Reshaping a minibinder against a SET domain-containing protein

The target is a SET domain-containing protein.

Target sequence: MIEDIEVKDAKGKGKGVFAKRSFRKGEFIFRYKTGKVVTREGIRKLTKWESNHLDELDGDKFEVQPEPACFVNHSCDPNAIMKGRSYFSLKPVRKGEEITVDYRSKGILKNRWECRCGSKNCKGYVISDFFSLPEKTQKLYLPYTLKVIKREYKRRHAGN

Starting binder sequence: QTLKELAKEVVKALKNGENGDELIKEIFRKIPDPKERKEFVKALREEIKKIPKSPKIKKLLEKLAEVMLEFDPDAAEEIAEIIEELGF

The two are predicted to dock like this:
């Protein structure tokens, strides 16, 4: 829960979210309350900070993530995944370890940014597009992702 | 046995201080249809509303979410929402 995580400085990388206890694979970590929700048209009215802390929702809506979720950092080799507003572990997380997600798991905006997560599989950049992921990773994230992405995945994988 | 009766069985186990892990696994294996699972979780929400809040019950609900995740992340997320909304 919220009491099982903490926000700390990630030594020159800004803030991050860290585990206060160990989590088993598939364990519920925390959930956050609803933040500011906007439509795609409403994105252009957001501040720069708000635009940089958007999370995709079903129905072509976007949420400015409140604390502590806005401090959860990206990894190309994450230890957690979002479902809705909830975070679940993808693999065991040790006490004191940073909790990370792959921002591409709900990626529909297709923006490109430099990535310095340090993971072995990191290419130094990320495209916020679910379909830019390797097929194996797409299958792994598919049960958790947005309905629009699931429909497009089915369309791309339809027999013939 | 109806989805409401199954939900009552799960909550009865929780009220007795038992985890519902094996009950949930058995139920979800019997109802693979996402629509039926959604209706089951709705029934479960109504039964959870009736139980007193406690740290022990909160932990049991968190464990149910963990078990449900292997079957249906939507169902697991719904349990996590219930814990927050009801103030466990």
């Amino acid at each position: 829960m919220i009491e099982d995580i903490e926000v700390k400085d990630a030594k020159g990388k800004g803030k991050g979210v860290f585990a206060k206890r160990s989590f088993r694979k598939g364990e519920f970590i925390f959930r956050y309350k609803t933040g500011k929700v906007v439509t795609r048209e409403g994105i252009r009215k957001l501040t720069k900070w708000e635009s940089n802390h958007l999370d995709e929702l079903d129905g072509d809506k976007f949420e400015v993530q409140p604390e502590p979720a806005c401090f959860v950092n990206h990894s190309c080799d994450p230890n957690a995944i979002m479902k809705g507003r909830s975070y679940f572990s993808l693999k065991p997380v040790r006490k004191g370890e940073e909790i990370t997600v792959d921002y591409r798991s709900k990626g529909i905006l297709k923006n490109r940014w430099e990535c310095r997560c340090g993971s072995k599989n990191c290419k130094g950049y990320v495209i916020s597009d679910f379909f830019s992921l390797p097929e194996k990773t797409q299958k792994l994230y598919l049960p958790y992702t947005l309905k629009v992405i699931k429909r497009e995945y089915k369309r791309r994988h339809a027999g013939n | 046995q109806t989805l409401k009766e199954l939900a009552k069985e799960v909550v009865k186990a929780l009220k007795n201080g038992e985890n519902g892990d094996e009950l949930i696994k058995e139920i979800f294996r019997k109802i693979p249809d996402p629509k039926e699972r959604k209706e089951f979780v709705k029934a479960l929400r109504e039964e959870i509303k009736k139980i007193p809040k406690s740290p022990k019950i909160k932990k049991l609900l968190e464990k149910l979410a963990e078990v449900m995740l292997e079957f249906d992340p939507d169902a697991a997320e719904e349990i996590a929402e219930i814990i927050e909304e009801l103030g466990f």

Every structure and outcome here comes from computation, not from measurements of affinity.

Would p.Glu77Gln/p.Glu81Phe be a step backward for this binder? Prediction: yes, binding worsens greatly. In the starting design, both helix 5 glutamates form salt bridges with target Arg31, and Glu77 also hydrogen bonds to target Ser86. The variant cannot be placed reliably on the target. Losing the negative charges beside the arginine is a plausible cause, though neither replacement can be blamed individually. The starting design remains the reference.

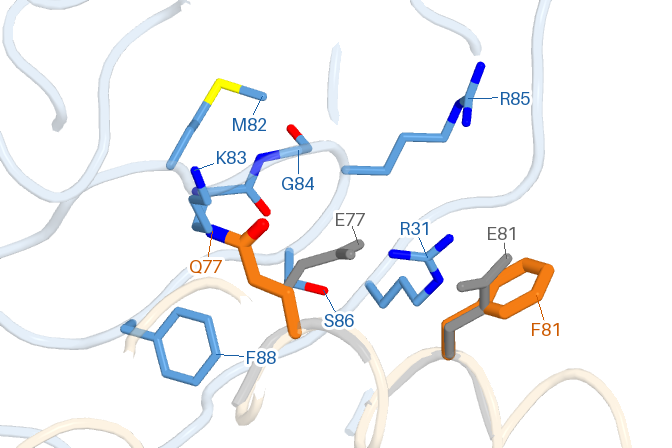
The p.Glu77Gln/p.Glu81Phe variant is overlaid on the earlier pose near target Arg31 and Ser86, with old side chains gray, new ones orange and target residues blue. Throughout, dashed lines are the polar contacts of just the one model drawn; the text counts only contacts that most of the models share.

Would p.Leu69Asn likely compromise the binder's hold on the target? Prediction: unlikely; the hold would probably tighten. On helix 4, leucine rests against target Gly26, Phe88 and Tyr144. Asparagine still touches the aromatic rings and adds hydrogen bonds to the Gly26 backbone and Tyr144, suggesting that this spot rewards a polar amide. Binder Asp74 also gains a salt bridge with target Lys150. This becomes the reference.

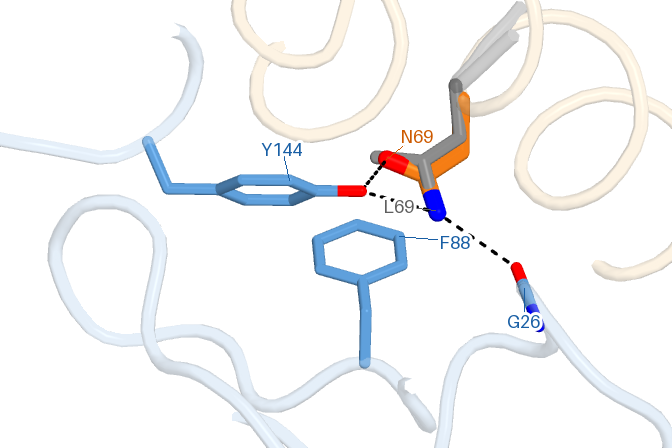
The p.Leu69Asn replacement is shown with target Gly26, Phe88 and Tyr144.

Is binding gained or reduced with p.Glu66Asp/p.Pro73Val? Prediction: sharply reduced. Binder Glu66, on helix 4, pairs with target Arg24, while Pro73, on helix 5, nestles against target Lys83, Pro143 and Tyr144. No dependable binding position emerges for the variant. Either the shorter acid or the loss of proline's rigid ring could be responsible, and both replacements are dropped.

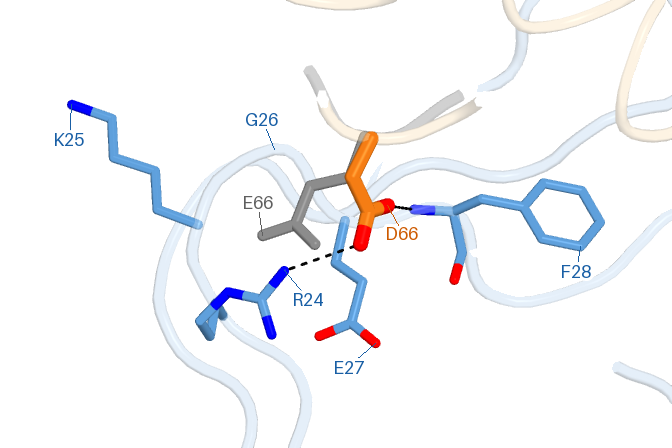
The p.Glu66Asp replacement is shown near target Arg24 and Glu27.

Would p.Glu77Asp set the binder back? Prediction: yes, a long way. The glutamate reaches target Arg31 and Ser86 and lies against Lys83 and Gly84. Aspartate keeps the charge but is one carbon shorter, and the modelled complex becomes uncertain. Reach may matter in this reference, but there are no trustworthy new contacts to confirm that. Glu77 stays.

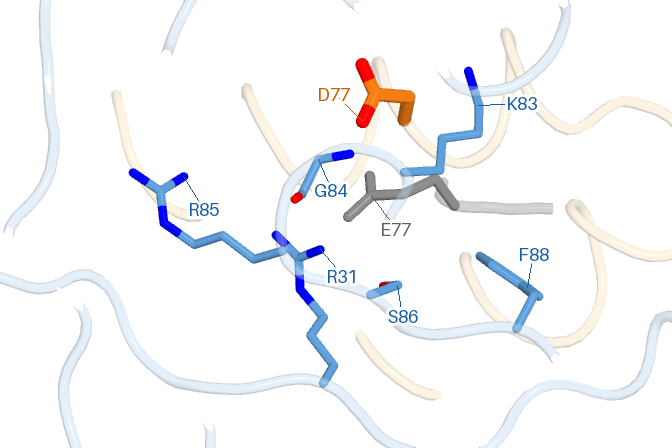
The p.Glu77Asp replacement is shown among target Arg31, Lys83, Gly84 and Ser86.

Would p.Glu66Ser loosen the binder's grip? Prediction: unlikely; it would probably tighten considerably. Glutamate bridges to target Arg24 but also sits close to the like charge of target Glu27. Serine gives up the bridge, still touches Glu27 and hydrogen bonds to the backbone of target Phe28. A small, neutral hydroxyl seems to suit this loop by reaching its backbone without repulsion. Nearby, binder Glu62 shifts from target Met1 to Phe28, and binder Lys59 pairs with target Asp4. The reference now carries Asn69 and Ser66.

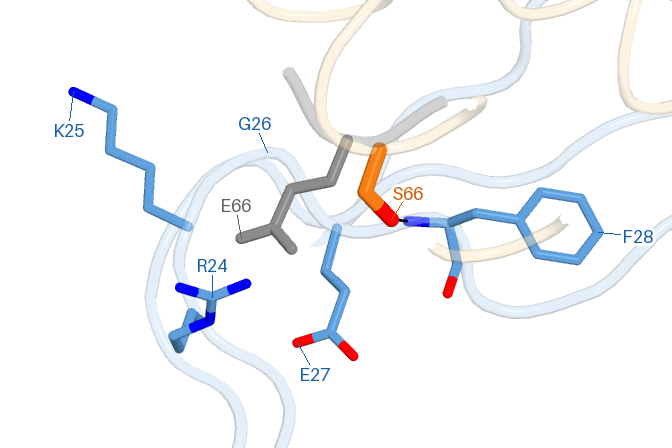
The p.Glu66Ser replacement is shown beside target Arg24, Glu27 and Phe28.

Does p.Lys63Gln gain or reduce binding? Prediction: neither; it is about unchanged. This helix 4 lysine lies near the positive charge of target Arg24. Glutamine removes that pairing but finds no lasting partner, so the repulsion probably costs little. Lys63 is kept.

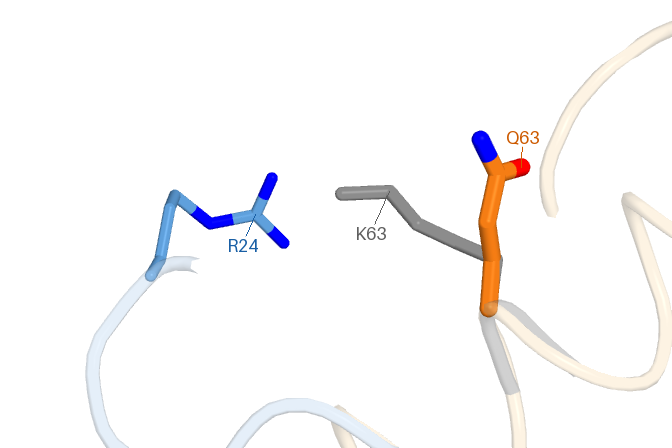
The p.Lys63Gln replacement is shown with target Arg24.

Would p.Glu62Leu/p.Ala80Glu be a step backward? Prediction: yes, binding worsens greatly. Binder Glu62 on helix 4 and Ala80 on helix 5 both touch target Phe28, and the variant has no convincing placement. A larger, charged group may fit poorly where alanine meets the ring, but this trial alone cannot separate the replacements. Neither is kept.

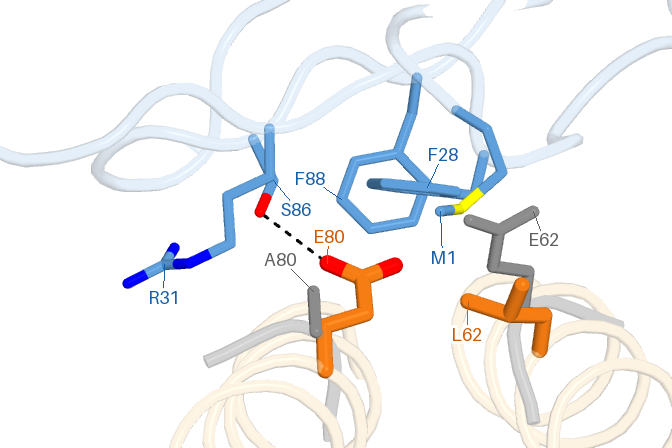
The p.Glu62Leu/p.Ala80Glu replacements are shown around target Met1, Phe28 and Arg31.

Would p.Ser66His/p.Asp74Trp likely compromise the hold? Prediction: yes, severely. Binder Ser66 bonds to the target's Phe28 backbone, and Asp74, on helix 5, forms salt bridges with target Lys83 and Lys150. With bulky rings at both positions, the model cannot settle on a complex. Crowding, lost charge pairing or both could explain it. The reference stands.

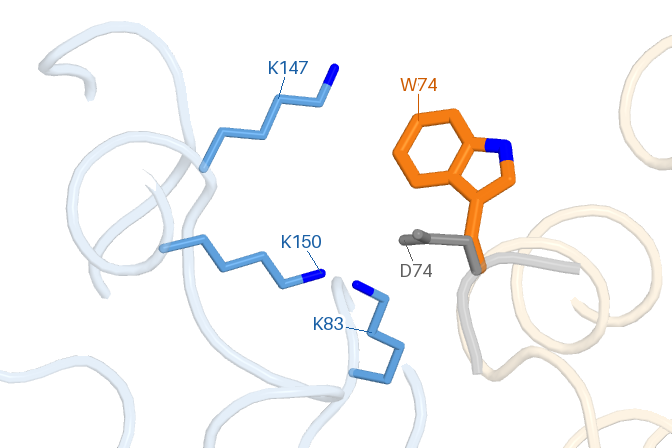
The p.Asp74Trp replacement is overlaid on the earlier pose near target Lys83, Lys147 and Lys150.

Is binding gained or reduced with p.Glu77Asp, now that Ser66 is in place? Prediction: neither; it is essentially level. Aspartate keeps the salt bridge to target Arg31, the hydrogen bond to Ser86 and contact with Lys83, while letting go of Gly84 and the Arg85 backbone. The shorter acid can therefore serve here. Perhaps Ser66 steadies the interface enough to absorb a replacement that was so costly earlier. Glu77 is retained.

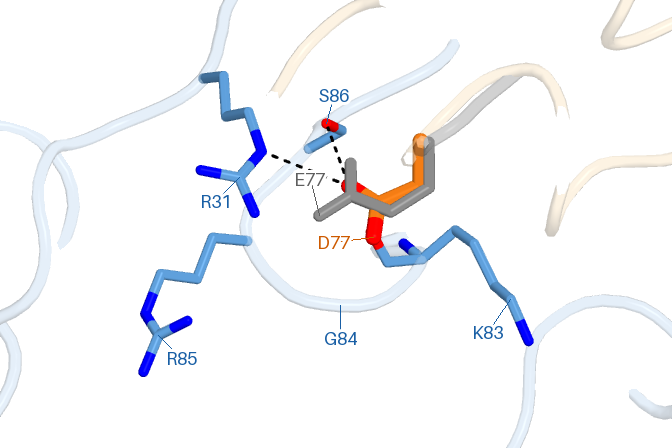
The p.Glu77Asp replacement is shown with target Arg31, Lys83, Arg85 and Ser86.

Would p.Lys58Arg move the binder backward? Prediction: no, more like standing still. This helix 4 lysine only grazes target Met1, and arginine makes no consistent contact, so there is apparently little to lose. Lys58 stays.

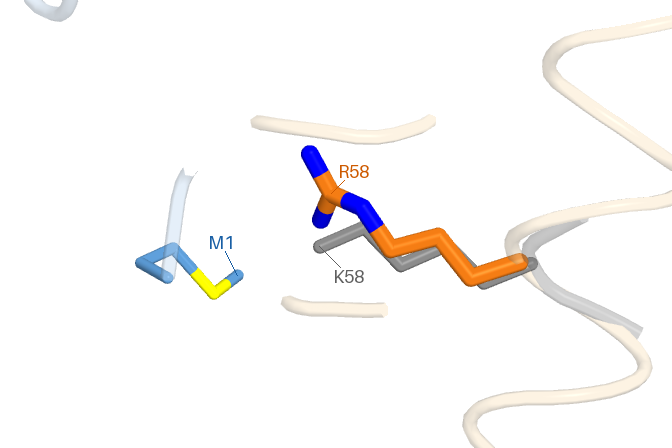
The p.Lys58Arg replacement is shown near target Met1.

Would p.Glu62Asp weaken the hold? Prediction: unlikely; it probably stays the same. Aspartate still touches target Phe28 and no longer sits near the like charge of target Asp4. Meanwhile, binder Lys59 loses both its salt bridge to Asp4 and its unfavorable proximity to target Arg21. These small shifts may cancel out, and the reference is unchanged.

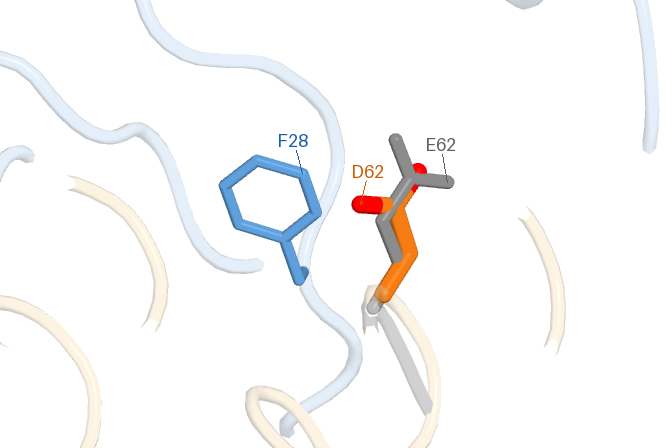
The p.Glu62Asp replacement is shown with target Phe28.

Is binding gained or reduced with p.Glu62Leu alone? Prediction: neither, to any real degree. Leucine keeps the glutamate's contact with target Phe28 and adds Met1, a natural partner for a hydrophobic side chain. Binder Lys58 gains a salt bridge to target Glu3, but Lys59 loses its bridge to Asp4 and binder Ala65 leaves Phe28. The replacement is not adopted, though its neutrality points to p.Ala80Glu as the likely problem in the earlier pair.

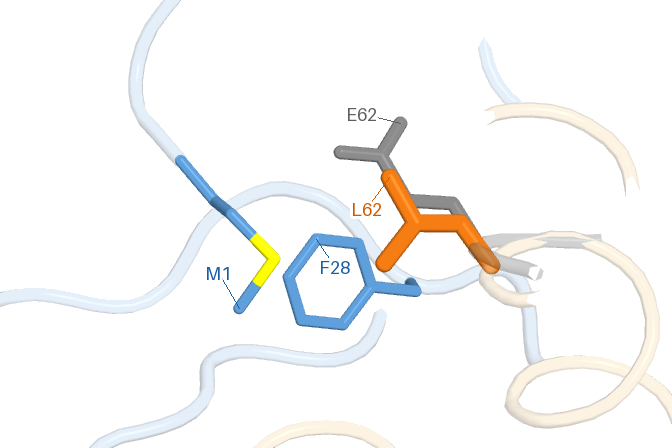
The p.Glu62Leu replacement is shown with target Met1 and Phe28.

Would p.Glu77Leu be a step backward? Prediction: yes, a large one. Leucine still touches target Lys83 but loses the salt bridge to Arg31 and the hydrogen bonds to Ser86 and the Arg85 backbone. A new bridge from binder Glu84 to target Arg85 does not make up for it. Since aspartate is tolerated in this same reference, the acidic group appears to matter more than length. Glu77 remains.

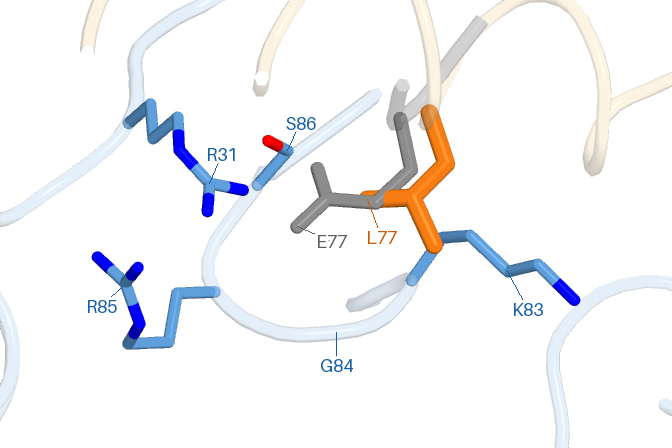
The p.Glu77Leu replacement is shown among target Arg31, Lys83, Arg85 and Ser86.

Would p.Ser66Arg likely compromise the grip? Prediction: yes, it would probably weaken. Arginine trades serine's hydrogen bond to the target's Phe28 backbone for one to the Lys25 backbone, and brings its positive charge up against target Arg24. Binder Ala65 also loses touch with Phe28. With both Arg24 and Glu27 in this target loop, a long side chain of either charge seems to meet repulsion. Ser66 is kept.

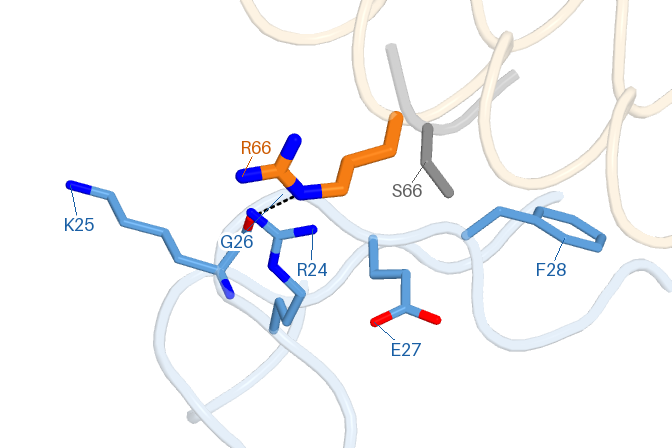
The p.Ser66Arg replacement is shown beside target Arg24, Lys25, Glu27 and Phe28.

Is binding gained or reduced with p.Glu62Tyr/p.Glu84Gln? Prediction: gained. Tyrosine removes the like charge near target Asp4 and lies against Met1 and Phe28, while binder Lys58 pairs with target Glu3. On helix 5, glutamine exchanges a salt bridge to target Arg31 for hydrogen bonds to that residue's side chain and backbone, and still touches Lys33. Either change could help, and neither is tested alone. Both enter the reference.

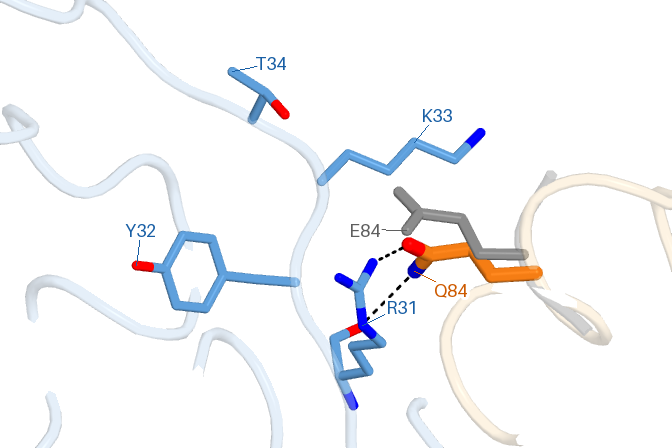
The p.Glu84Gln replacement is shown with target Arg31, Tyr32 and Lys33.

Would p.Ala76Phe set the design back? Prediction: yes, binding worsens greatly. This helix 5 alanine sits against target Phe88. Phenylalanine reaches Phe28 and Ser86 as well, but binder Ala65 loses contact with target Phe28, Ser66 with Glu27, and Lys58 its bridge to Glu3. The ring probably acts as a wedge, displacing helix 4 despite touching more of the target itself. Ala76 stays.

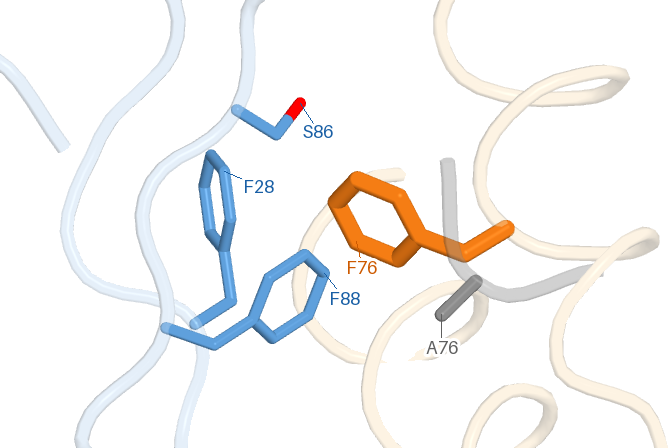
The p.Ala76Phe replacement is shown with target Phe28, Ser86 and Phe88.

Would p.Asp74Glu compromise the hold? Prediction: unlikely; it probably stays much the same. The longer acid keeps the salt bridge to target Lys83 and loses the one to Lys150, which suggests that the latter is dispensable. Asp74 is retained.

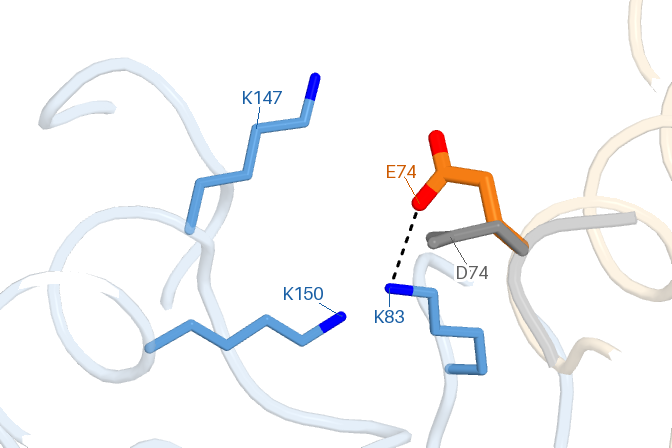
The p.Asp74Glu replacement is shown near target Lys83, Lys147 and Lys150.

The best design overall carries p.Glu62Tyr/p.Ser66 chemistry on helix 4 together with changes at 69 and 84: in full, p.Glu62Tyr/p.Glu66Ser/p.Leu69Asn/p.Glu84Gln. It is predicted to bind far better than the starting design, with a confidently modelled interface.

Final binder sequence: QTLKELAKEVVKALKNGENGDELIKEIFRKIPDPKERKEFVKALREEIKKIPKSPKIKKLLYKLASVMNEFDPDAAEEIAEIIQELGF

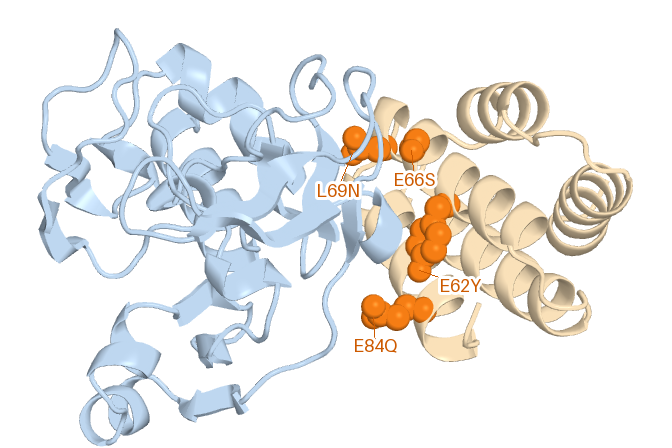
The final complex is shown with the target pale blue, the binder pale orange and side chains that differ from the start as orange spheres.

For this target, the predictions favor neutral hydrogen-bonding side chains on binder helix 4: a small serine at 66 for the target's Phe28 backbone, and asparagine at 69 for Gly26 and Tyr144. On helix 5, they favor an acid at 77, most dependably glutamate, facing target Arg31 and Ser86, and a small alanine at 76 against Phe88. Binder Pro73, Ala80 and Glu81 are sensible to keep, although each is changed only in a pair, and either acid at 74 serves target Lys83. Tyr62 and Gln84 are favored together, while positions 58 and 63 tolerate the replacements tried. The choices to avoid are a long charged side chain at 66, bulk at 76, a hydrophobic residue at 77 and probably glutamate at 80.